# Shaping an antibody against pantothenate synthetase

Our target was pantothenate synthetase from Actinomycetes, possibly a single domain of it: MKFIVEVAFPLEPFNTYVRKGTAGAKIGEVLGAIKPEVMYFTDNGVGRGALMIVEVDSASQVPHVTEPLMLNFDASVHYRVAMAPEELQSAGLERYAAG

Our starting antibody Fv: VH: EVQLQESGPSLVKPSQTLSLTCSVTGDSITNGSWSWIRKFPGNKLEYMGYINNYGNTGYHPSLKSRISITRDTSKNQYYLQLNSVTTEDTATYYCASVDAEVWGAGTTVTVSS VL: DIVLTQSPATLSVTPGDSVSLSCRASQSIHSQLHWYQQKSHESPRLLIKYAKTLESGIPSRFSGSGSGTDFTLSINSVETEDFGMYFCQQDYDDLDTFGGGTKLEIK

In silico complex, binder last:
């Protein structure tokens, strides 16, 4: 099951990591734990943020994605289900075409 | 394995400048960020400041007017300079990585006439 | 300044007892709280980082909990090697601060 994960980083502790020169190591540690399929740093409407695609087997694995972000960066994390084109195609949408 | 060793005088007179050296072995100092921390008599710890992997510094506001942290990458050393010391600067001085995961052994400095 | 208040100042216990040490921050520091042990004539040693993460090589009888303003270091079944000073430290901003320490001593 894939999720689109949207991350917002508060100014602290991130700014402190930047000033102390530890931000790169911290980001690397967190990405090594999460192993996203795709990730970009981007503005998520509130400044410093990231967008990633992750795959998990069950809902109980969602904290393995969200906790490293929250604990290391004090991040706000939002996620939603994502479907690949093949998954949409397998949904049987023809059943709704009666008419 | 990264190791840190403090060196410098054990006695400094009031109004003089305290100068300490931290020698780093096991990695280049440009691959990390480094700090000075001191422990006062009575076991109070104070984070004095840091020098990051780019050579930029940050200092405790109460020390900002008289502290300087510098480095010499060719010697793999970084330095503490504390001007205009008083007896209240008597402490054990530690060098440490900026995340304080690795510490030197510490050096005790007494400020006395 | 973010002030960290540790309590109690001294904790007297018998080996085998389980204990909890408190650290309270003057404002929320989320999970940016770290715990150190310092024995006599030694430099401080990191025990717990980010409130809950046990540092490599530290015995599992140590654990940390809390977030925001209230944090706890727990030692399950104190051993004779555990006596000494314990400090909390925050790095939420550039002005790192330490708590005043808790002395863990033999009863």
């Amino acid at each position: 099951m894939k999720f689109i994960v949207e991350v917002a980083f508060p100014l602290e502790p991130f700014n402190t990591y930047v000033r102390k020169g530890t931000a790169g190591a911290k980001i690397g540690e967190v990405l090594g734990a999460i192993k996203p399929e795709v990730m970009y740093f981007t503005d998520n409407g509130v400044g410093r943020g990231a967008l990633m695609i992750v795959e998990v087997d069950s809902a109980s694995q969602v904290p393995h994605v969200t906790e490293p972000l929250m604990l290391n960066f004090d991040a706000s994390v939002h996620y939603r289900v994502a479907m690949a084109p093949e998954e949409l195609q397998s949904a049987g949408l023809e059943r709704y075409a009666a008419g | 394995e990264v190791q840190l060793q403090e060196s410098g005088p054990s006695l400094v007179k009031p109004s003089q400048t305290l100068s300490l050296t931290c020698s780093v072995t096991g990695d280049s100092i440009t691959n990390g960020s480094w700090s000075w921390i001191r422990k006062f008599p009575g076991n109070k710890l104070e984070y004095m400041g840091y020098i990051n992997n780019y050579g930029n510094t940050g200092y405790h506001p109460s020390l900002k007017s008289r502290i300087s942290i510098t480095r010499d990458t060719s010697k793999n050393q970084y330095y503490l300079q504390l001007n205009s010391v008083t007896t209240e600067d008597t402490a054990t001085y530690y060098c440490a990585s900026v995340d304080a995961e690795v510490w030197g052994a510490g050096t005790t400095v007494t400020v006395s006439s | 300044d973010i002030v960290l208040t540790q309590s109690p100042a001294t904790l007297s216990v018998t080996p085998g007892d389980s204990v909890s040490l408190s650290c309270r921050a003057s404002q929320s520091i989320h999970s940016q709280l770290h715990w150190y042990q310092q024995k006599s004539h030694e430099s401080p040693r990191l025990l717990i980082k980010y409130a809950k993460t046990l540092e490599s090589g530290i015995p599992s009888r140590f654990s940390g909990s809390g977030s925001g303003t209230d944090f706890t270091l727990s030692i399950n079944s104190v051993e004779t090697e555990d006596f000494g000073m314990y400090f909390c430290q925050q790095d939420y901003d550039d002005l790192d601060t330490f708590g005043g320490g808790t002395k863990l001593e033999i009863k």

H: and L: mark heavy- and light-chain residues, numbered sequentially along each chain; residues without a prefix are the target's.

The antibody began on a mostly helical site: Pro13, Thr16, Tyr17, Arg19, Lys20 and Lys26, with Glu12 and Asp74 in loops. Every structure and effect I describe came from a model's prediction of the interface, not from measurement. In each round, a script mutated the incumbent, the best design so far.

## Round 1: methionine in place of H:Val98, glutamate in place of L:His30

Let's begin with H:Val98, which rested against Lys20, and L:His30, which hydrogen-bonded to Asp74. In silico, these mutations lowered affinity. The model could not place the antibody reliably, so we can only suspect crowding near Lys20 or repulsion from Asp74.

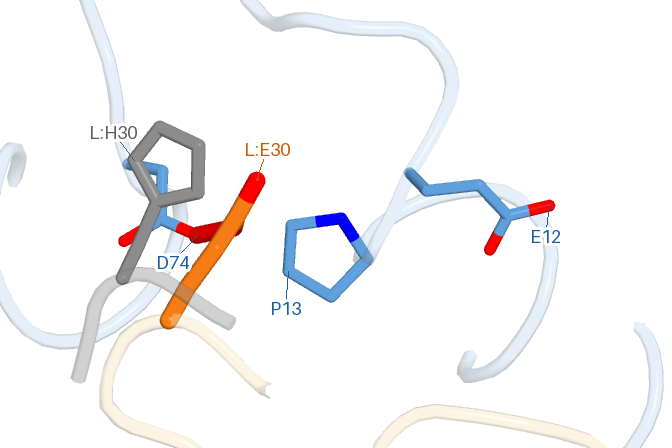
Glutamate in place of L:His30 near Glu12, Pro13 and Asp74, with the old side chain gray, the new orange and the target's residues blue. The close-ups each come from a single predicted structure, whose polar contacts are dashed; a bond that most other predictions lack is treated as absent in the text.

## Round 2: asparagine in place of H:Ser33 and L:Asp96, leucine in place of L:Ser31

H:Ser33 hydrogen-bonded to the Lys20 backbone, L:Asp96 formed a salt bridge with Lys20, and L:Ser31 grazed Leu71. According to the structural model, binding was about unchanged, so the incumbent stayed. H:Asn33 bonded to the Gly21 backbone instead, L:Asn96 kept a hydrogen bond to Lys20, and L:Leu31 met Leu71. Gains and losses may have cancelled.

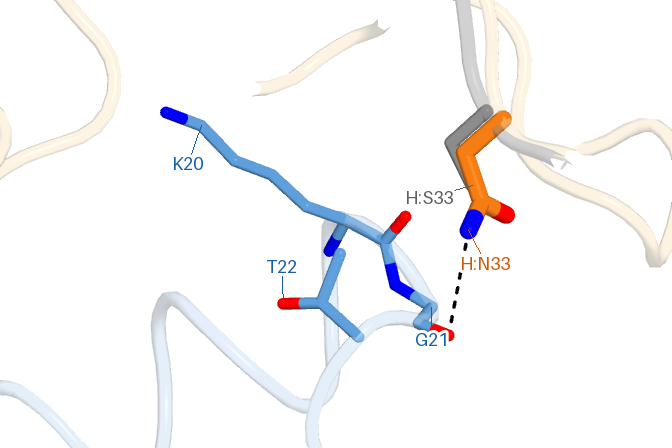
Asparagine in place of H:Ser33, with Lys20, Gly21 and Thr22.

## Round 3: alanine in place of H:Thr30, lysine in place of L:Asp93

H:Thr30 had no lasting target contact, and L:Asp93 brushed Glu12 and Thr16. Versus the incumbent, this pair was predicted to bind better, and we carried both forward. H:Ala30 stayed clear, L:Lys93 settled against Glu12, and L:Tyr92 reached Pro13, although L:Asp94 lost its salt bridge to Arg19. Swapping an acid for a base beside Glu12 plausibly helped.

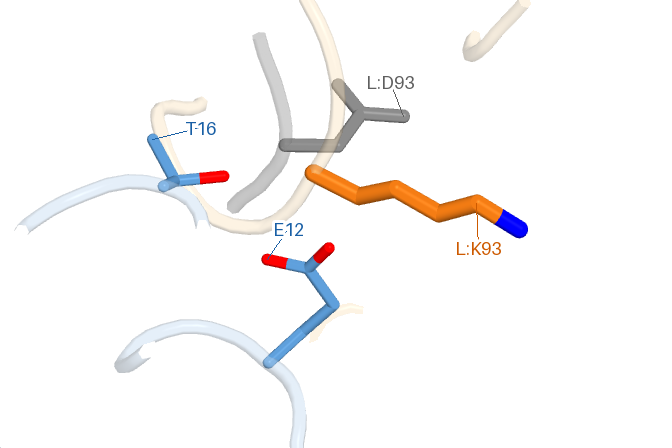
Lysine in place of L:Asp93, with Glu12 and Thr16.

## Round 4: alanine in place of H:Ser33, asparagine in place of L:Tyr92

H:Ser33 held the Lys20 backbone; L:Tyr92 lay across Glu12 and Pro13, its backbone bonded to Thr16. The short version of the prediction: likely worse binding. Both replacements only skimmed the target, so losing the serine hydroxyl, the aromatic ring or both probably mattered.

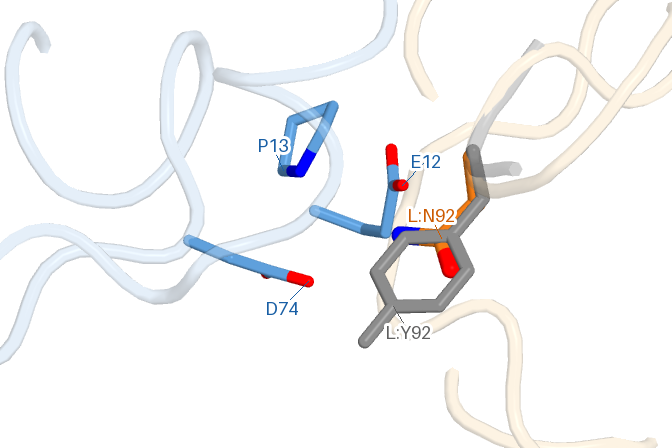
Asparagine in place of L:Tyr92, with Glu12, Pro13 and Asp74.

## Round 5: asparagine in place of L:Asp91, valine in place of L:Asp96

L:Asp91 lightly touched Pro13, Thr16, Tyr17 and Lys20, while L:Asp96 paired with Lys20. In silico, affinity fell. Neither new residue made more than glancing contact. H:Asp99 picked up a salt bridge to Lys20, but that apparently could not make up for removing two acids beside this lysine.

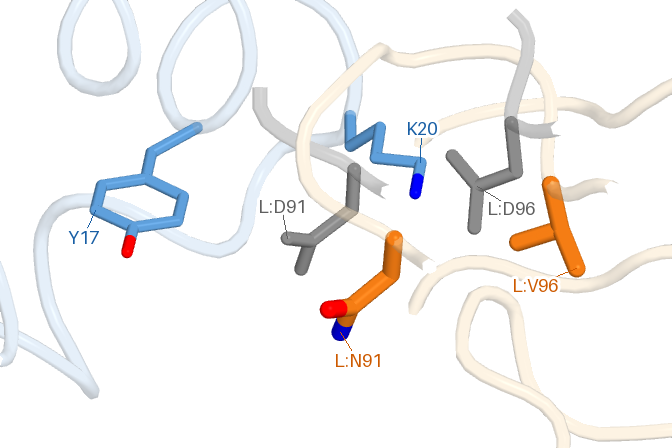
Asparagine in place of L:Asp91 and valine in place of L:Asp96, with Tyr17 and Lys20.

## Round 6: threonine in place of H:Ser33, serine in place of L:Asp94

H:Ser33 still bonded to the Lys20 backbone, and L:Asp94 by now only grazed Thr16. The structural model indicated decreased binding. Yet H:Thr33 kept the bond and added packing, and L:Ser94 bonded to Thr16 through its backbone. The contacts did not explain this result.

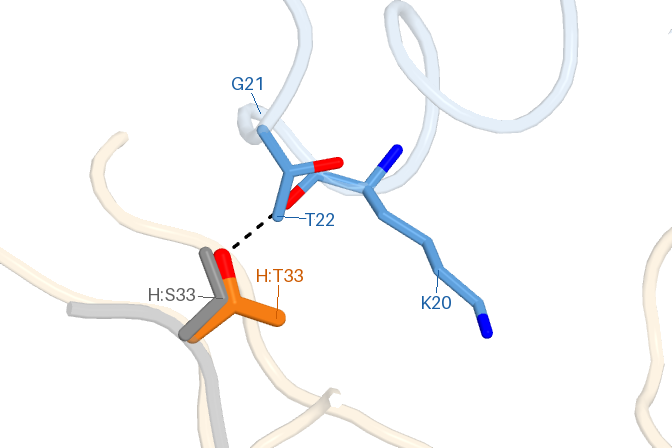
Threonine in place of H:Ser33, with Lys20, Gly21 and Thr22.

## Round 7: glutamate in place of L:His30, serine in place of L:Asp96

The old residues here engaged Asp74 and Lys20, respectively. Against the incumbent, the variant was expected to bind worse. L:Glu30 put negative charge beside Asp74, and L:Ser96 nearly lost Lys20, though L:Asp91 took over the salt bridge. Either mutation could have been responsible.

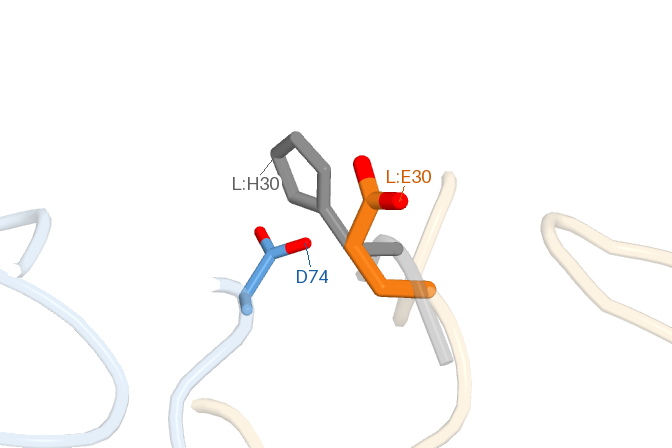
Glutamate in place of L:His30, with Asp74.

## Round 8: phenylalanine in place of H:Tyr50, glutamate in place of L:Asp91

H:Tyr50 leaned on Arg19 and Lys20 and bonded to the Arg19 backbone; L:Asp91 made only light contacts. The forecast, in short: likely better binding, and a new incumbent. H:Phe50 kept the packing without the hydrogen bond. L:Glu91 lay against Tyr17 and formed salt bridges with both Lys20 and Lys26. Its extra methylene probably supplied the reach, though the mutations were not tested separately.

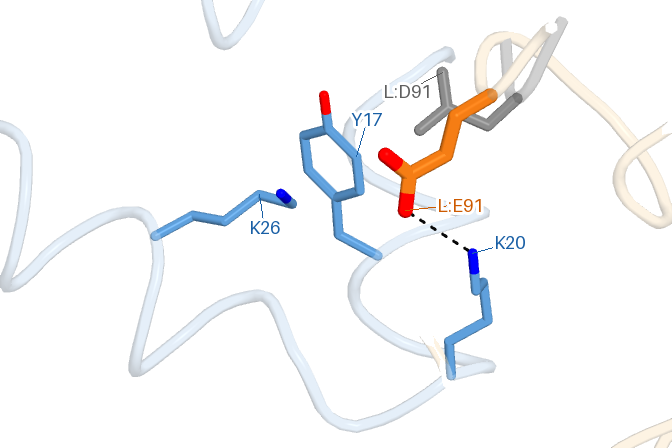
Glutamate in place of L:Asp91, with Tyr17, Lys20 and Lys26.

## Round 9: leucine in place of H:Val98, methionine in place of L:Asp96

Both old residues held Lys20, the valine by packing and a backbone hydrogen bond, the aspartate by charge. In silico, affinity dropped sharply, and no trustworthy complex emerged. As in round 1, H:98 had grown, hinting at limited room, but an acid had gone too.

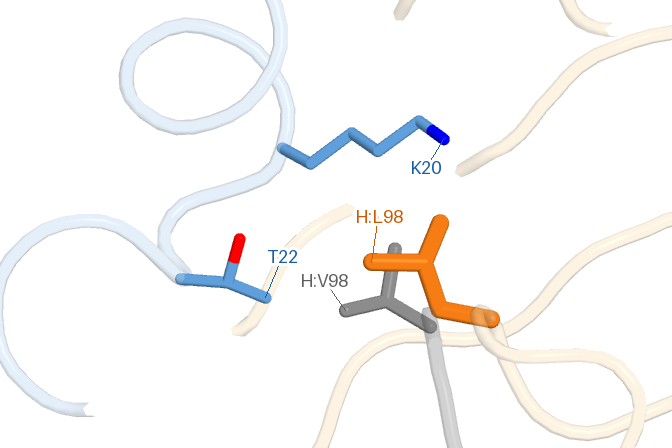
Leucine in place of H:Val98, with Lys20 and Thr22.

## Round 10: lysine in place of L:His30, phenylalanine in place of L:Tyr50

L:His30 bonded to Asp74; L:Tyr50 bonded to Lys26 and Asn72 and covered Leu71 and Asn72. According to the structural model, binding increased, and we kept both mutations. L:Phe50 retained only the packing, while L:Lys30 formed a salt bridge with Asp74. Recall that both variants with glutamate here fared worse: charge pairing seems the likelier source of the gain.

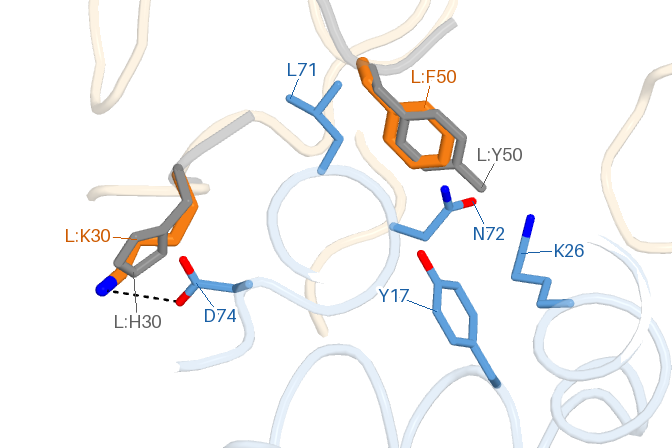
Phenylalanine in place of L:Tyr50 and lysine in place of L:His30, with Tyr17, Lys26, Leu71, Asn72 and Asp74.

## Round 11: leucine in place of H:Asp99, tyrosine in place of L:Phe50

H:Asp99 just touched Lys20, and L:Phe50 covered Leu71 and Asn72. Versus the incumbent, predicted binding was far worse. H:Leu99 met Thr22, L:Tyr50 shifted to Lys26, and light-chain contacts with Pro13, Tyr17 and Leu71 disappeared. Earlier incumbents had carried that tyrosine, so suspicion fell on losing an acid near Lys20.

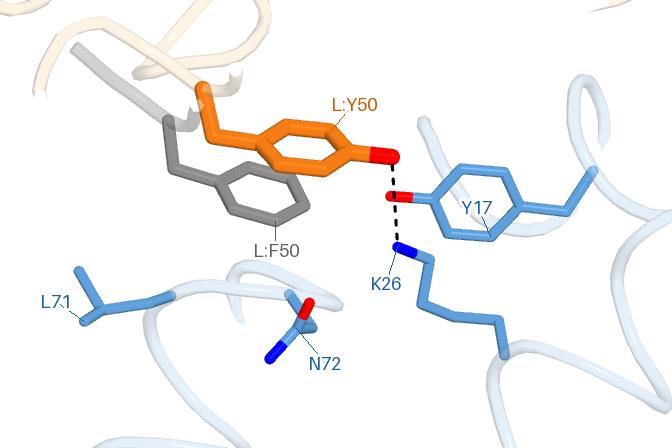
Tyrosine in place of L:Phe50, with Tyr17, Lys26, Leu71 and Asn72.

## Round 12: tryptophan in place of H:Asp99, leucine in place of L:Phe50

The starting contacts were the same: Lys20 faintly for the aspartate, Leu71 and Asn72 for the ring. In brief, the model suggested worse binding. H:Trp99 reached Thr22 and Lys26, and L:Leu50 kept the ring's partners, but L:Glu91 left Tyr17. Added packing perhaps could not replace the charge or the ring.

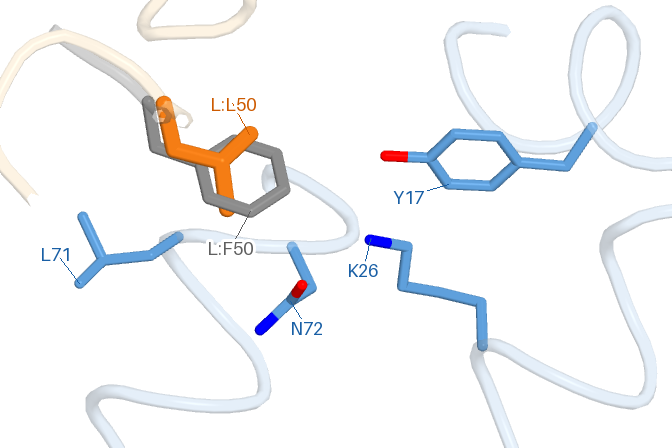
Leucine in place of L:Phe50, with Tyr17, Lys26, Leu71 and Asn72.

## Round 13: tryptophan in place of H:Ser33, tyrosine in place of H:Asp99 and L:Phe50

H:Ser33 and H:Asp99 both sat by Lys20, and L:Phe50 on Leu71 and Asn72. In silico, affinity fell steeply. With no dependable structure to inspect, I can only guess that two large rings overcrowded the space around Lys20.

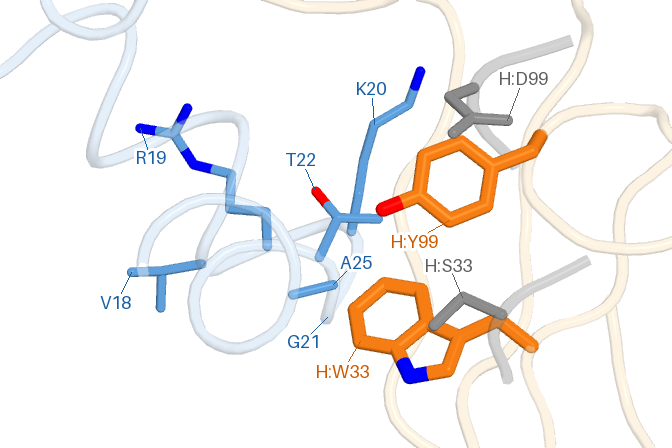
Tryptophan in place of H:Ser33 and tyrosine in place of H:Asp99, with Val18 through Thr22 and Ala25.

## Round 14: proline in place of L:Phe50, leucine in place of L:Asp96

These mutations addressed the packing against Leu71 and Asn72 and the salt bridge to Lys20. The structural model showed a large decrease in binding. L:Pro50 scarcely reached Leu71, and L:Leu96 touched Lys20 without pairing its charge. Both losses probably counted, and proline may also have distorted its loop.

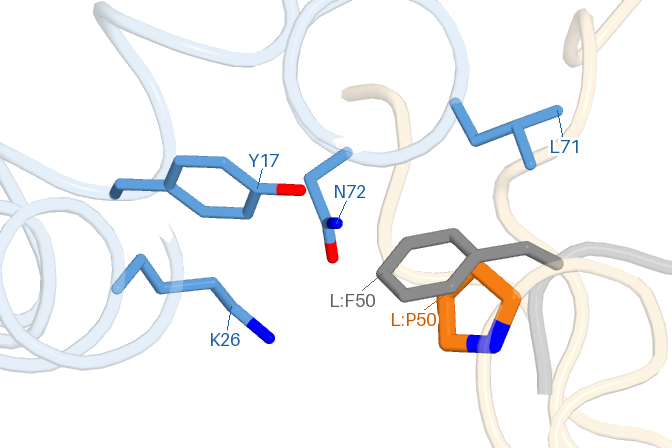
Proline in place of L:Phe50, with Tyr17, Lys26, Leu71 and Asn72.

## Round 15: asparagine in place of H:Asp99, leucine in place of L:Phe50, histidine in place of L:Tyr92

H:Asp99 brushed Lys20, L:Phe50 covered Leu71 and Asn72, and L:Tyr92 engaged Glu12, Pro13 and Thr16. Compared with the incumbent, modelled binding was worse. The first two positions kept their contacts, but L:His92 missed Pro13. The smaller ring may have cost something, as might the other two mutations.

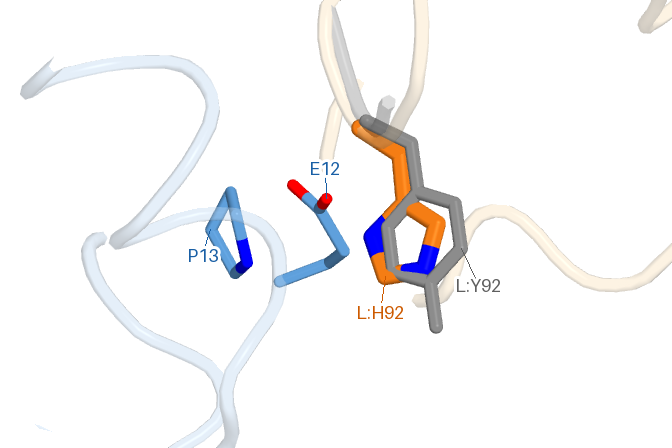
Histidine in place of L:Tyr92, with Glu12 and Pro13.

## Round 16: leucine in place of H:Asn52, glutamine in place of H:Asn53

H:Asn52 bonded to the Arg19 backbone and lay against Lys20; H:Asn53 skimmed Gly21. The short prediction: likely much worse binding. H:Leu52 packed against Lys20 and Gly21 but could not make that bond, H:Gln53 lost touch, and H:Ser33 released the Lys20 backbone. This helix end seemed to need polar partners.

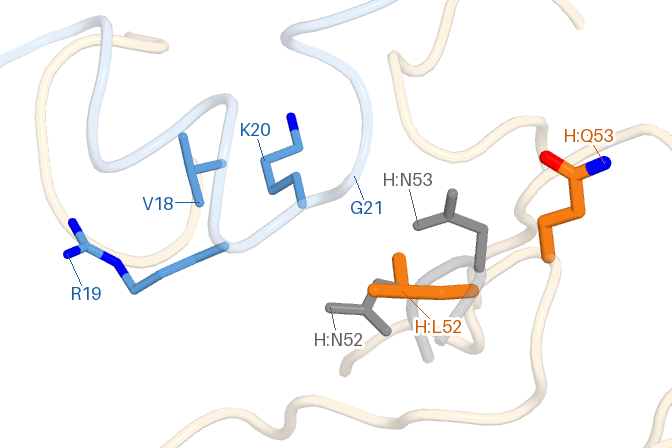
Leucine in place of H:Asn52 and glutamine in place of H:Asn53, with Val18 through Gly21.

## Round 17: alanine in place of H:Val98, histidine in place of L:Ser31, tyrosine in place of L:Phe50

H:Val98 packed against and backbone-bonded to Lys20, L:Ser31 had no persistent contact, and L:Phe50 covered Leu71 and Asn72. In silico, affinity rose, and all three mutations were kept. H:Ala98 preserved the backbone bond, L:His31 met Leu71, and L:Tyr50 added a bond to Lys26 while keeping the packing. H:Ser33 also engaged Gly21, though H:Glu101 came near the like-charged Glu29. Less bulk at H:98 may have allowed a closer fit, but no mutation could be credited alone.

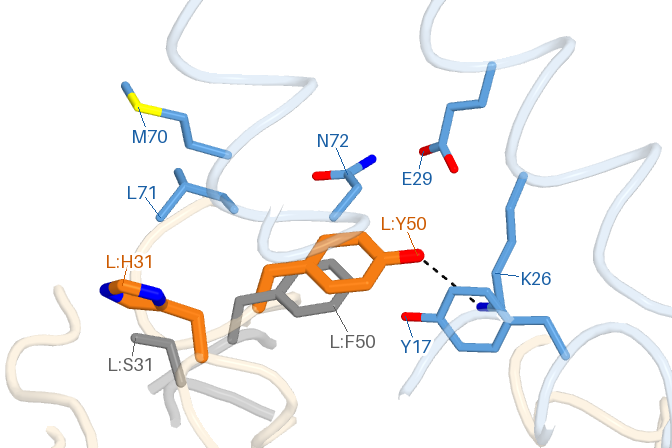
Tyrosine in place of L:Phe50 and histidine in place of L:Ser31, with Tyr17, Lys26, Glu29, Met70, Leu71 and Asn72.

## The resulting design

Round 17 gave the best design overall: VH: EVQLQESGPSLVKPSQTLSLTCSVTGDSIANGSWSWIRKFPGNKLEYMGFINNYGNTGYHPSLKSRISITRDTSKNQYYLQLNSVTTEDTATYYCASADAEVWGAGTTVTVSS VL: DIVLTQSPATLSVTPGDSVSLSCRASQSIKHQLHWYQQKSHESPRLLIKYAKTLESGIPSRFSGSGSGTDFTLSINSVETEDFGMYFCQQEYKDLDTFGGGTKLEIK

It carried H:Ala30, H:Phe50, H:Ala98, L:Lys30, L:His31, L:Glu91 and L:Lys93, with L:Tyr50 restored. It was predicted to bind far better than the start, with a confidently modelled interface.

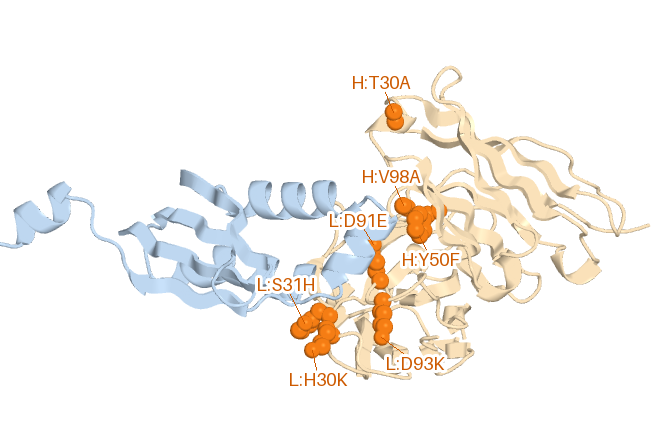
The final complex, target pale blue and binder pale orange, with side chains that differ from the start as orange spheres.

## What this target wants

Remember that mutations always came in groups, so these preferences are inferences. The predictions favored matched charges: L:Glu91 and L:Asp96 at Lys20, the glutamate also reaching Lys26, and lysines at L:30 and L:93 facing Asp74 and Glu12. Framework L:Lys49 paired with Glu29.

They favored H:Ser33 and H:Asn52 for bonding to the backbone from Arg19 to Gly21, a small residue at H:98, and L:Gln32 for bonding to Tyr17 and the Leu71–Asn72 backbone. Aromatic rings suited H:50 against Arg19 and Lys20, L:92 over Glu12 and Pro13, and L:50 on Leu71 and Asn72, with L:His31 alongside.

They argued against an acid facing Asp74, a hydrophobic residue at L:96 or H:52, and large side chains at H:33 or H:98. Every variant that replaced H:Asp99 also fared worse, though L:50 always changed with it. Above all, the predictions favored surrounding Lys20 with acids and backbone hydrogen bonds, without crowding it.